Interviewer: What is the starting design, and how does it sit on its target?

Designer: It is a nanobody against a DUF3888 domain-containing protein from Bacillales. Its CDR2 lies along the target's V63, K64 and E66, while CDR3 and nearby framework residues meet the target's W70, H100 and H101. Every structure and outcome here is a computed prediction, not a measurement.

Interviewer: I'll number each chain sequentially, without an antibody scheme.

The target is: MKKIINAVMLSMAILVPQTNDLAFAKPIQDSEQLRVDDMLMLFMTPNIYEAIGDYYYPNILKVKPEIEPWHISVIDTHRVNGFRGFVFSITVEVEPSLGHHVPVGKDHLTFRVSVGPSVRLINHNHIASYGLPSELQEWAVR

The starting nanobody is: QVQLQESGGGLVQAGGSLRLSCAASGSDFIFFSMGWYRQAPGKQREFVAISGIFQSLYAGSVKGRFTISRDNAKNTVYLQMNSLEPEDTAVYYCNVYLGGQDYWGQGTQVTVSA

Co-folded model of the target and the binder:
């Protein structure tokens, strides 16, 4: 997302634009980028499911949490090896859920993507844990 | 957008069986969490069962007696209710979650007589 839209805007000379970085905001309209990101996430779901499942089951939950595609967001991508290099780093934010789509946590997963194809988890950063409602407490590990 | 049509409720004797159905229209069924809740008179709506992408979960009070299943060709979720007890008497609601929103059916009455 561009942080500066146009140098000719009337207010730009007086104000430093307060760009809200919407990289993590839930989308409110369709776009080509959203469609491409969503398709990429579908291809990466085995790797995402494995990482999230391994973190939560069996140490935190008695079952593996669900991950719905609209609960995965691309928050960063870059090439590791220069222009038109085919080694990428991608970081996604995942909000896994249980039962009636009750969120259990928020996690950032960083993958290395390269020729092969090779998709390798290189970092798992757990951001937040959420409590379960009473009807789902039986699925939590004490 | 998403519309839910429930059926299969009724009056049954204790120990009997019923099969509830909920047909969903308006979206790709494969990505829905579909489930059932119930509400007895004077009580809060409570979780019964949910069919997720990876597994089904059941409330402890119905585990082993109720089975949730899907028919993707019909965009339909089922609740097979066996060994019914008077305590299962309630209005049963279908639920679907899509794109951050919950959708609910109108409910179907299940009455289990002693």
């Amino acid at each position: 997302m561009k942080k500066i839209i146009n140098a000719v805007m009337l207010s730009m000379a007086i104000l430093v634009p307060q760009t809200n970085d919407l990289a993590f905001a839930k989308p409110i309209q369709d776009s080509e980028q959203l469609r491409v990101d969503d398709m990429l996430m579908l291809f990466m779901t085995p790797n995402i499911y494995e990482a999230i499942g391994d973190y939560y089951y069996p140490n935190i939950l008695k079952v593996k949490p669900e991950i719905e595609p609209w609960h995965i967001s691309v928050i960063d991508t870059h090439r590791v090896n220069g222009f038109r290099g085919f080694v990428f780093s991608i970081t996604v934010e995942v909000e896994p859920s249980l039962g009636h789509h009750v969120p259990v946590g928020k996690d950032h997963l960083t993958f290395r993507v390269s020729v092969g194809p090779s998709v390798r988890l290189i970092n798992h950063n757990h951001i937040a844990s959420y409590g379960l409602p009473s009807e789902l407490q039986e699925w939590a590990v004490r | 957008q998403v519309q839910l049509q429930e059926s299969g409720g009724g009056l049954v004797q204790a120990g009997g069986s019923l099969r509830l159905s909920c047909a969903a229209s308006g979206s790709d069924f494969i990505f829905f969490s579909m489930g059932w809740y119930r509400q007895a008179p004077g009580k809060q709506r409570e979780f019964v069962a949910i069919s997720g992408i990876f597994q089904s979960l059941y409330a402890g009070s119905v585990k082993g007696r109720f089975t949730i299943s899907r028919d993707n060709a019909k965009n339909t979720v089922y609740l097979q209710m066996n060994s019914l007890e008077p305590e299962d008497t309630a209005v049963y609601y279908c639920n679907v979650y899509l794109g951050g929103q919950d959708y609910w059916g109108q409910g179907t009455q299940v009455t289990v007589s002693a």

What does the CDR2 substitution I53Q do?

Designer: The binder's I53 makes only a backbone hydrogen bond to the target's E66. The variant is predicted to bind more tightly and becomes the template, the design that further substitutions build on. Glutamine keeps that bond and adds others to the target's Y49 and I67 backbone, so its amide probably satisfies polar groups that isoleucine cannot.

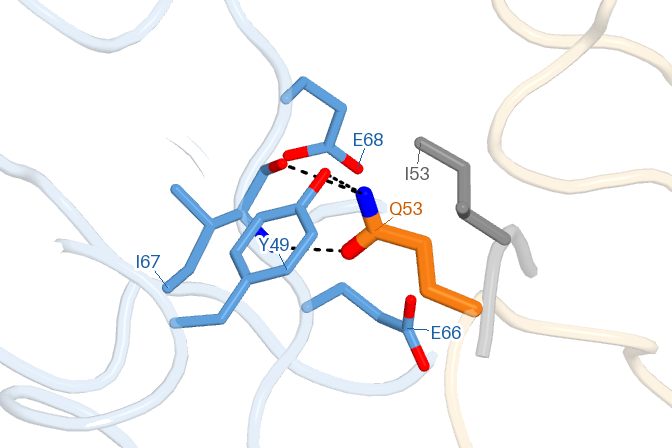
I53Q beside target Y49, E66 and I67, with the old side chain gray, the new one orange and target residues blue. Dashes in these pictures mark polar contacts in a single prediction; a bond that most other predictions lack is treated as absent in the text.

Interviewer: What about Y97D with D102Y, in CDR3?

Designer: Binder Y97 touches target E68, W70, H71 and H101, and binder D102 hydrogen-bonds to target H100 and H101. The variant is far less likely to bind, by the model, so the template stays. No reliable placement emerges. Removing an acid from the histidines while adding one near E68 could be responsible.

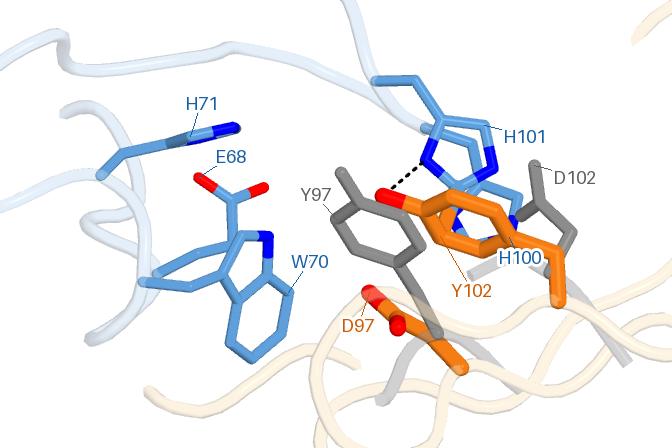
Y97D and D102Y with target E68, W70, H71, H100 and H101.

Interviewer: And F29E, G52F, F54R and Q55G together?

Designer: Binder F29, in CDR1, has no lasting contact. In CDR2, G52 grazes target E66, F54 rests against Y49 and K64, and Q55 touches V63 and bonds to the K64 backbone. The modelled interface deteriorates, and the set is dropped. F52 reaches E66, but R54 brings positive charge near the target's K64 and G55 loses its hold. Either could contribute.

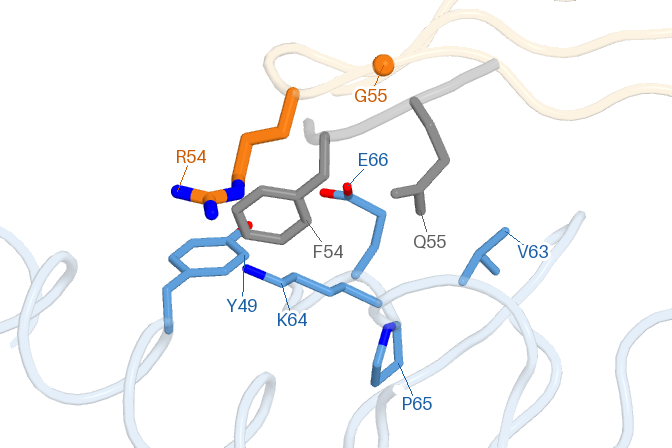
F54R and Q55G with target Y49, V63, K64 and E66.

Interviewer: How about F54V, Q55S, Y97N and G100P?

Designer: The first three replace the contacts just described, and binder G100, in CDR3, only brushes target W70. This set is predicted to stabilize the complex and becomes the template. V54 and S55 keep their predecessors' main partners and add hydrogen bonds to target E66. P100 lies against W70, while N97 gives up most of tyrosine's contacts. Smaller residues may let CDR2 settle closer, but no single substitution can take the credit.

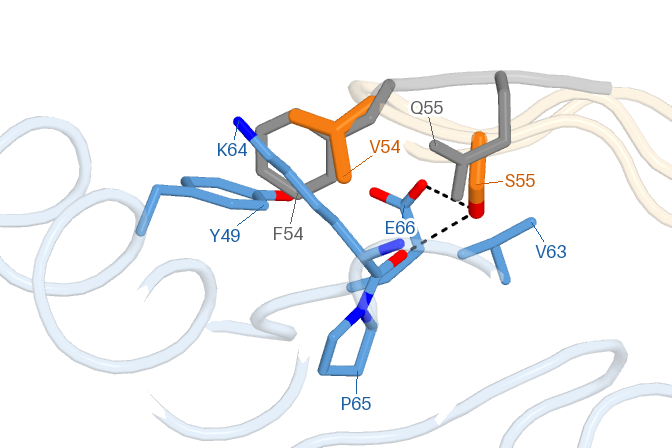
F54V and Q55S with target Y49, V63, K64 and E66.

Interviewer: What happens with P100L alone?

Designer: It replaces the binder's proline against target W70. The variant is expected to be a weaker binder, so proline stays. Leucine touches W70 too, and the contacts don't explain the loss. Proline's ring may help hold the loop in shape.

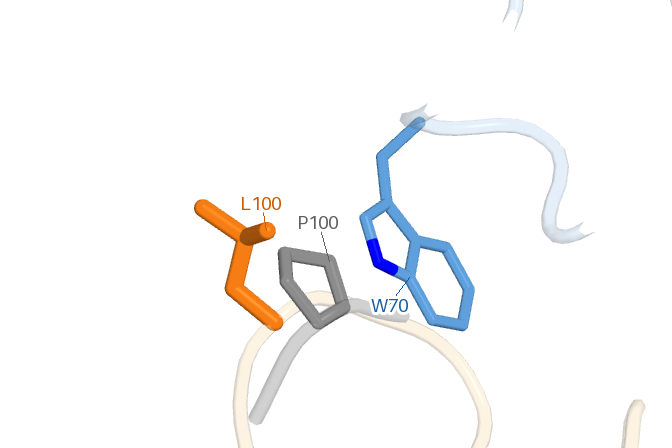
P100L with target W70.

Interviewer: And L57I, in CDR2?

Designer: Binder L57 sits against the target's V63, L98 and W139. Predicted binding is essentially unchanged, and the template keeps leucine. Isoleucine retains those partners and adds target G99, suggesting that this nonpolar patch accepts either shape.

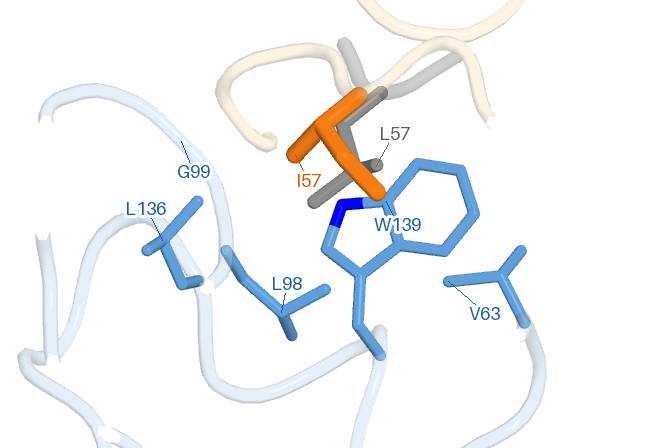
L57I with target V63, L98, G99 and W139.

Interviewer: What of Q53R, L57F, Y58V and G99L?

Designer: Binder Q53 meets target Y49 and E66, L57 covers that patch, and neighboring Y58 bonds through its backbone to W139. The binder's G99, in CDR3, skims W70. The variant is predicted to bind far more weakly and is set aside. R53 and F57 keep similar partners, and L99 reaches target E68, P69 and W70, but V58 loses the W139 bond and binder D102 loses its bond to H101. Added bulk may disturb the fit, though the cause isn't isolated.

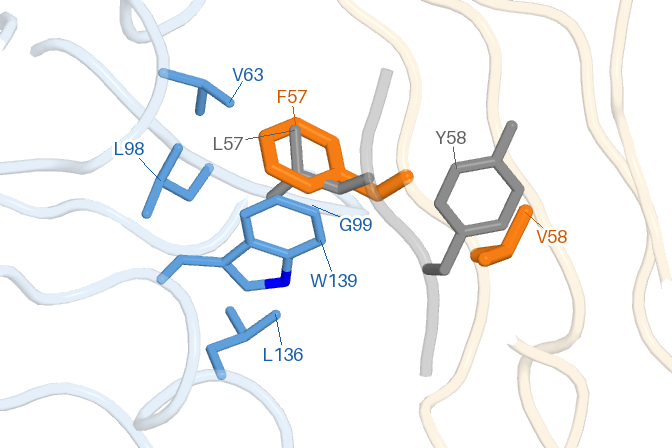
L57F and Y58V with target V63, L98, G99 and W139.

Interviewer: What comes of S55Y, N95D, G99E and D102L?

Designer: Binder S55 hydrogen-bonds to target K64 and E66. In CDR3, N95 and G99 lightly touch H100 and W70 respectively, and D102 bonds to H100 and H101. The modelled interface deteriorates sharply, so the template stands. The nanobody shifts, Y55 loses serine's bond to K64, and L102 cannot replace the histidine bonds. D95 and E99 form new bonds, but E99 lies near the target's negative E68. Those gains apparently fail to offset the disruption.

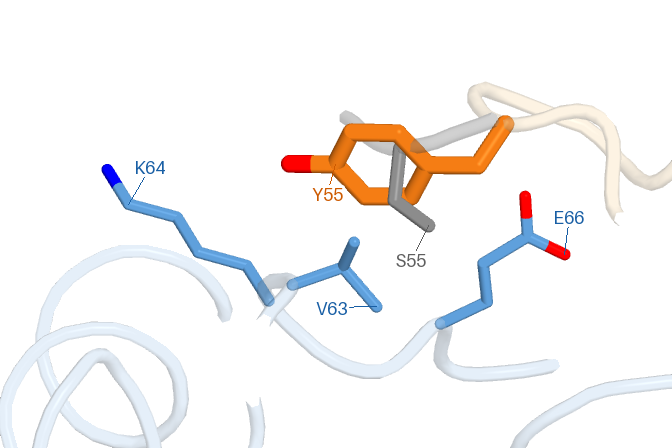
S55Y with target V63, K64 and E66.

Interviewer: Suppose S55Y comes with F32R, G52Y and Q53R?

Designer: Binder F32, in CDR1, nestles against target L42, P69 and W70, while G52, Q53 and S55 line E66. This combination is predicted to destabilize the complex severely and is discarded. There is no dependable pose to inspect. Charge on a nonpolar surface and crowding in CDR2 are both plausible causes.

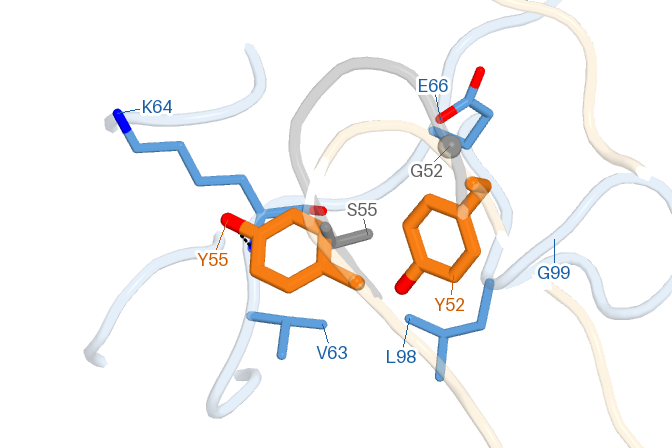
S55Y and G52Y with target V63, K64, E66, L98 and G99.

Interviewer: What does Y58S do by itself?

Designer: Binder Y58 holds target W139 through a backbone hydrogen bond. The variant is expected to be a stronger binder and becomes the template. Serine keeps that bond. In the binder's framework, F47 gains contact with target G99, and G60 forms a backbone bond with E135. Shedding the ring may let this edge seat better, although similar gains accompany L57I without benefit.

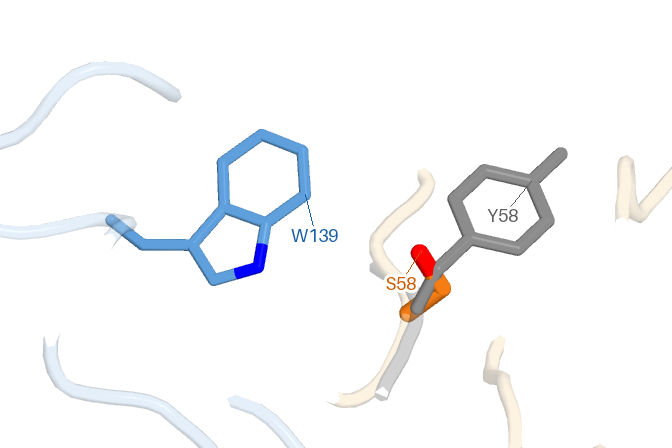
Y58S with target W139.

Interviewer: And F32A with S55D?

Designer: Binder F32 covers target L42, P69 and W70, and S55 bonds to K64 and E66. By the model, the variant is much less likely to bind, and neither substitution is kept. No trustworthy complex results. Alanine removes most of the nonpolar surface, and aspartate would put an acid beside E66, so either might be to blame.

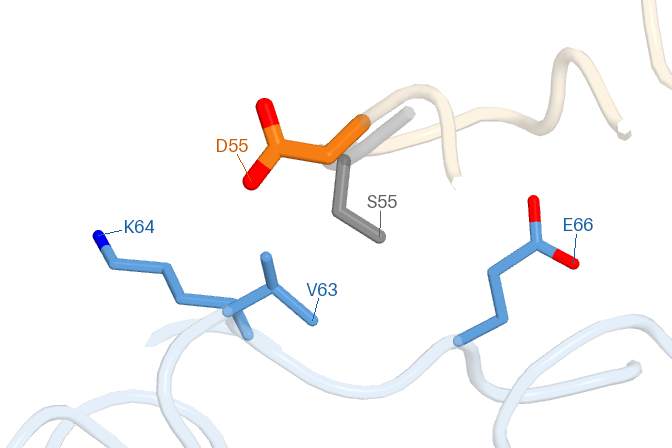
S55D with target V63, K64 and E66.

Interviewer: How does V54S fare?

Designer: Binder V54 leans on target Y49 and K64, with its backbone bonded to E66. The variant is predicted to bind more weakly, so valine remains. Serine keeps those contacts and even bonds to the target's P65 backbone. Valine's methyl groups probably suit the tyrosine ring and lysine's hydrocarbon stem better than a hydroxyl does.

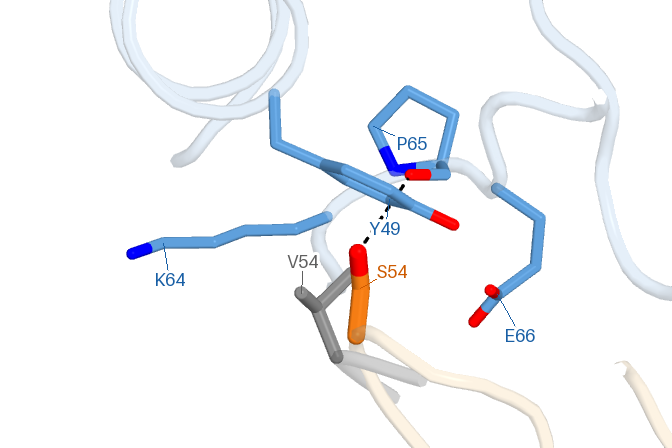
V54S with target Y49, K64, P65 and E66.

Interviewer: What about F32L?

Designer: This replaces the binder's ring against target L42, P69 and W70. The modelled interface holds about level, and the template keeps phenylalanine. Leucine trades L42 for E68 but still covers P69 and W70, so a sizable nonpolar side chain seems sufficient.

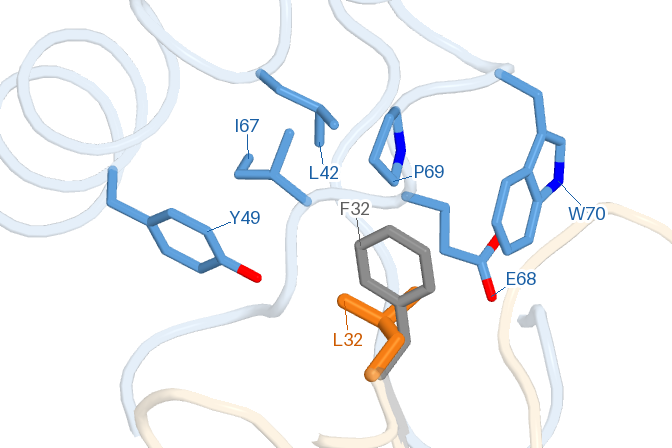
F32L with target L42, E68, P69 and W70.

Interviewer: And F29D with L57V?

Designer: Binder F29 has no steady partner, and L57 now touches target L98 and W139. The pair is predicted to stabilize the complex and is carried forward. D29 also has no steady partner, V57 keeps only W139, and binder D102 loses its bond to H100. The contacts don't explain the gain, and the two effects can't be separated.

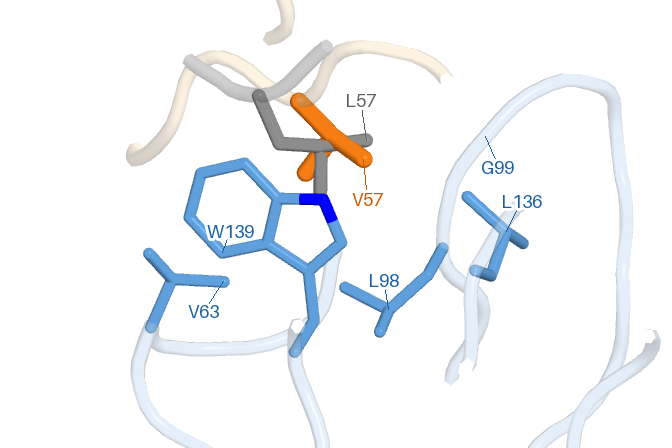
L57V with target V63, L98, G99 and W139.

Interviewer: What happens with G52L and Q53R?

Designer: Binder G52 hardly meets target E66, and Q53 bonds to it through the backbone. The variant is expected to be a weaker binder and is not adopted. L52 touches target E66 and L98, while R53 adds a salt bridge to E66 and bonds to Y49 and I67. Yet binder V54 and S55 lose their backbone bonds to E66, suggesting that the larger residues displace the loop.

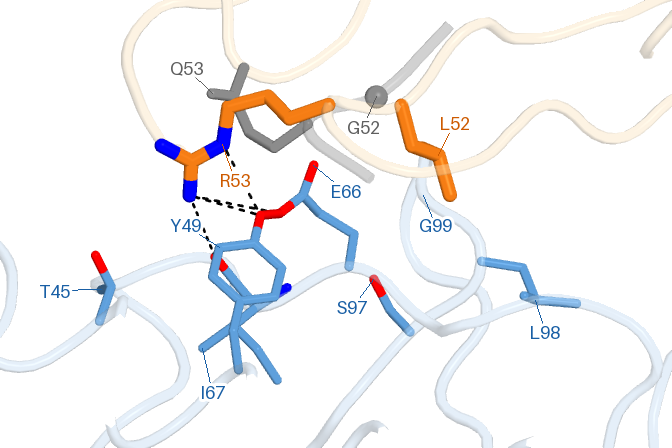
Q53R and G52L with target Y49, E66, I67 and L98.

Interviewer: Which design comes out best overall?

Designer: The template carrying F29D, I53Q, F54V, Q55S, L57V, Y58S, Y97N and G100P. It is predicted to bind far more tightly than the start, with a confidently modelled interface.

Its sequence is: QVQLQESGGGLVQAGGSLRLSCAASGSDDIFFSMGWYRQAPGKQREFVAISGQVSSVSAGSVKGRFTISRDNAKNTVYLQMNSLEPEDTAVYYCNVNLGPQDYWGQGTQVTVSA

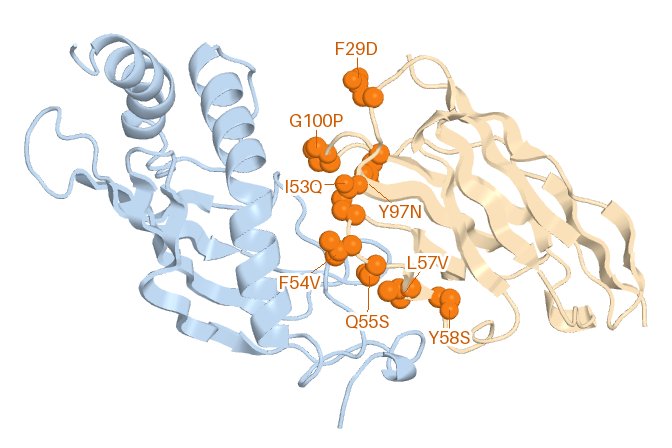
The final complex, with the target pale blue, the binder pale orange and side chains that differ from the start as orange spheres.

Interviewer: So what does this target want from a binder?

Designer: The predictions favor a compact CDR2 whose backbone bonds to target E66, with glutamine at binder position 53, nonpolar valine at 54 and small, polar serine at 55. They favor phenylalanine or leucine at 32 against target P69 and W70, and proline at 100 against W70. Near target W139, an aliphatic residue suits 57 and serine suits 58. Binder Y37 and D102 supply polar partners for target H100 and H101.

They disfavor serine at 54 and leucine at 100. Judging only from combined substitutions, they also argue against bulk at 52, 55 or 99, arginine at 53, losing F32's nonpolar surface or D102's acid, and placing like charges beside target K64, E66 or E68. Extra contacts alone don't ensure a better prediction, especially when existing backbone bonds are lost.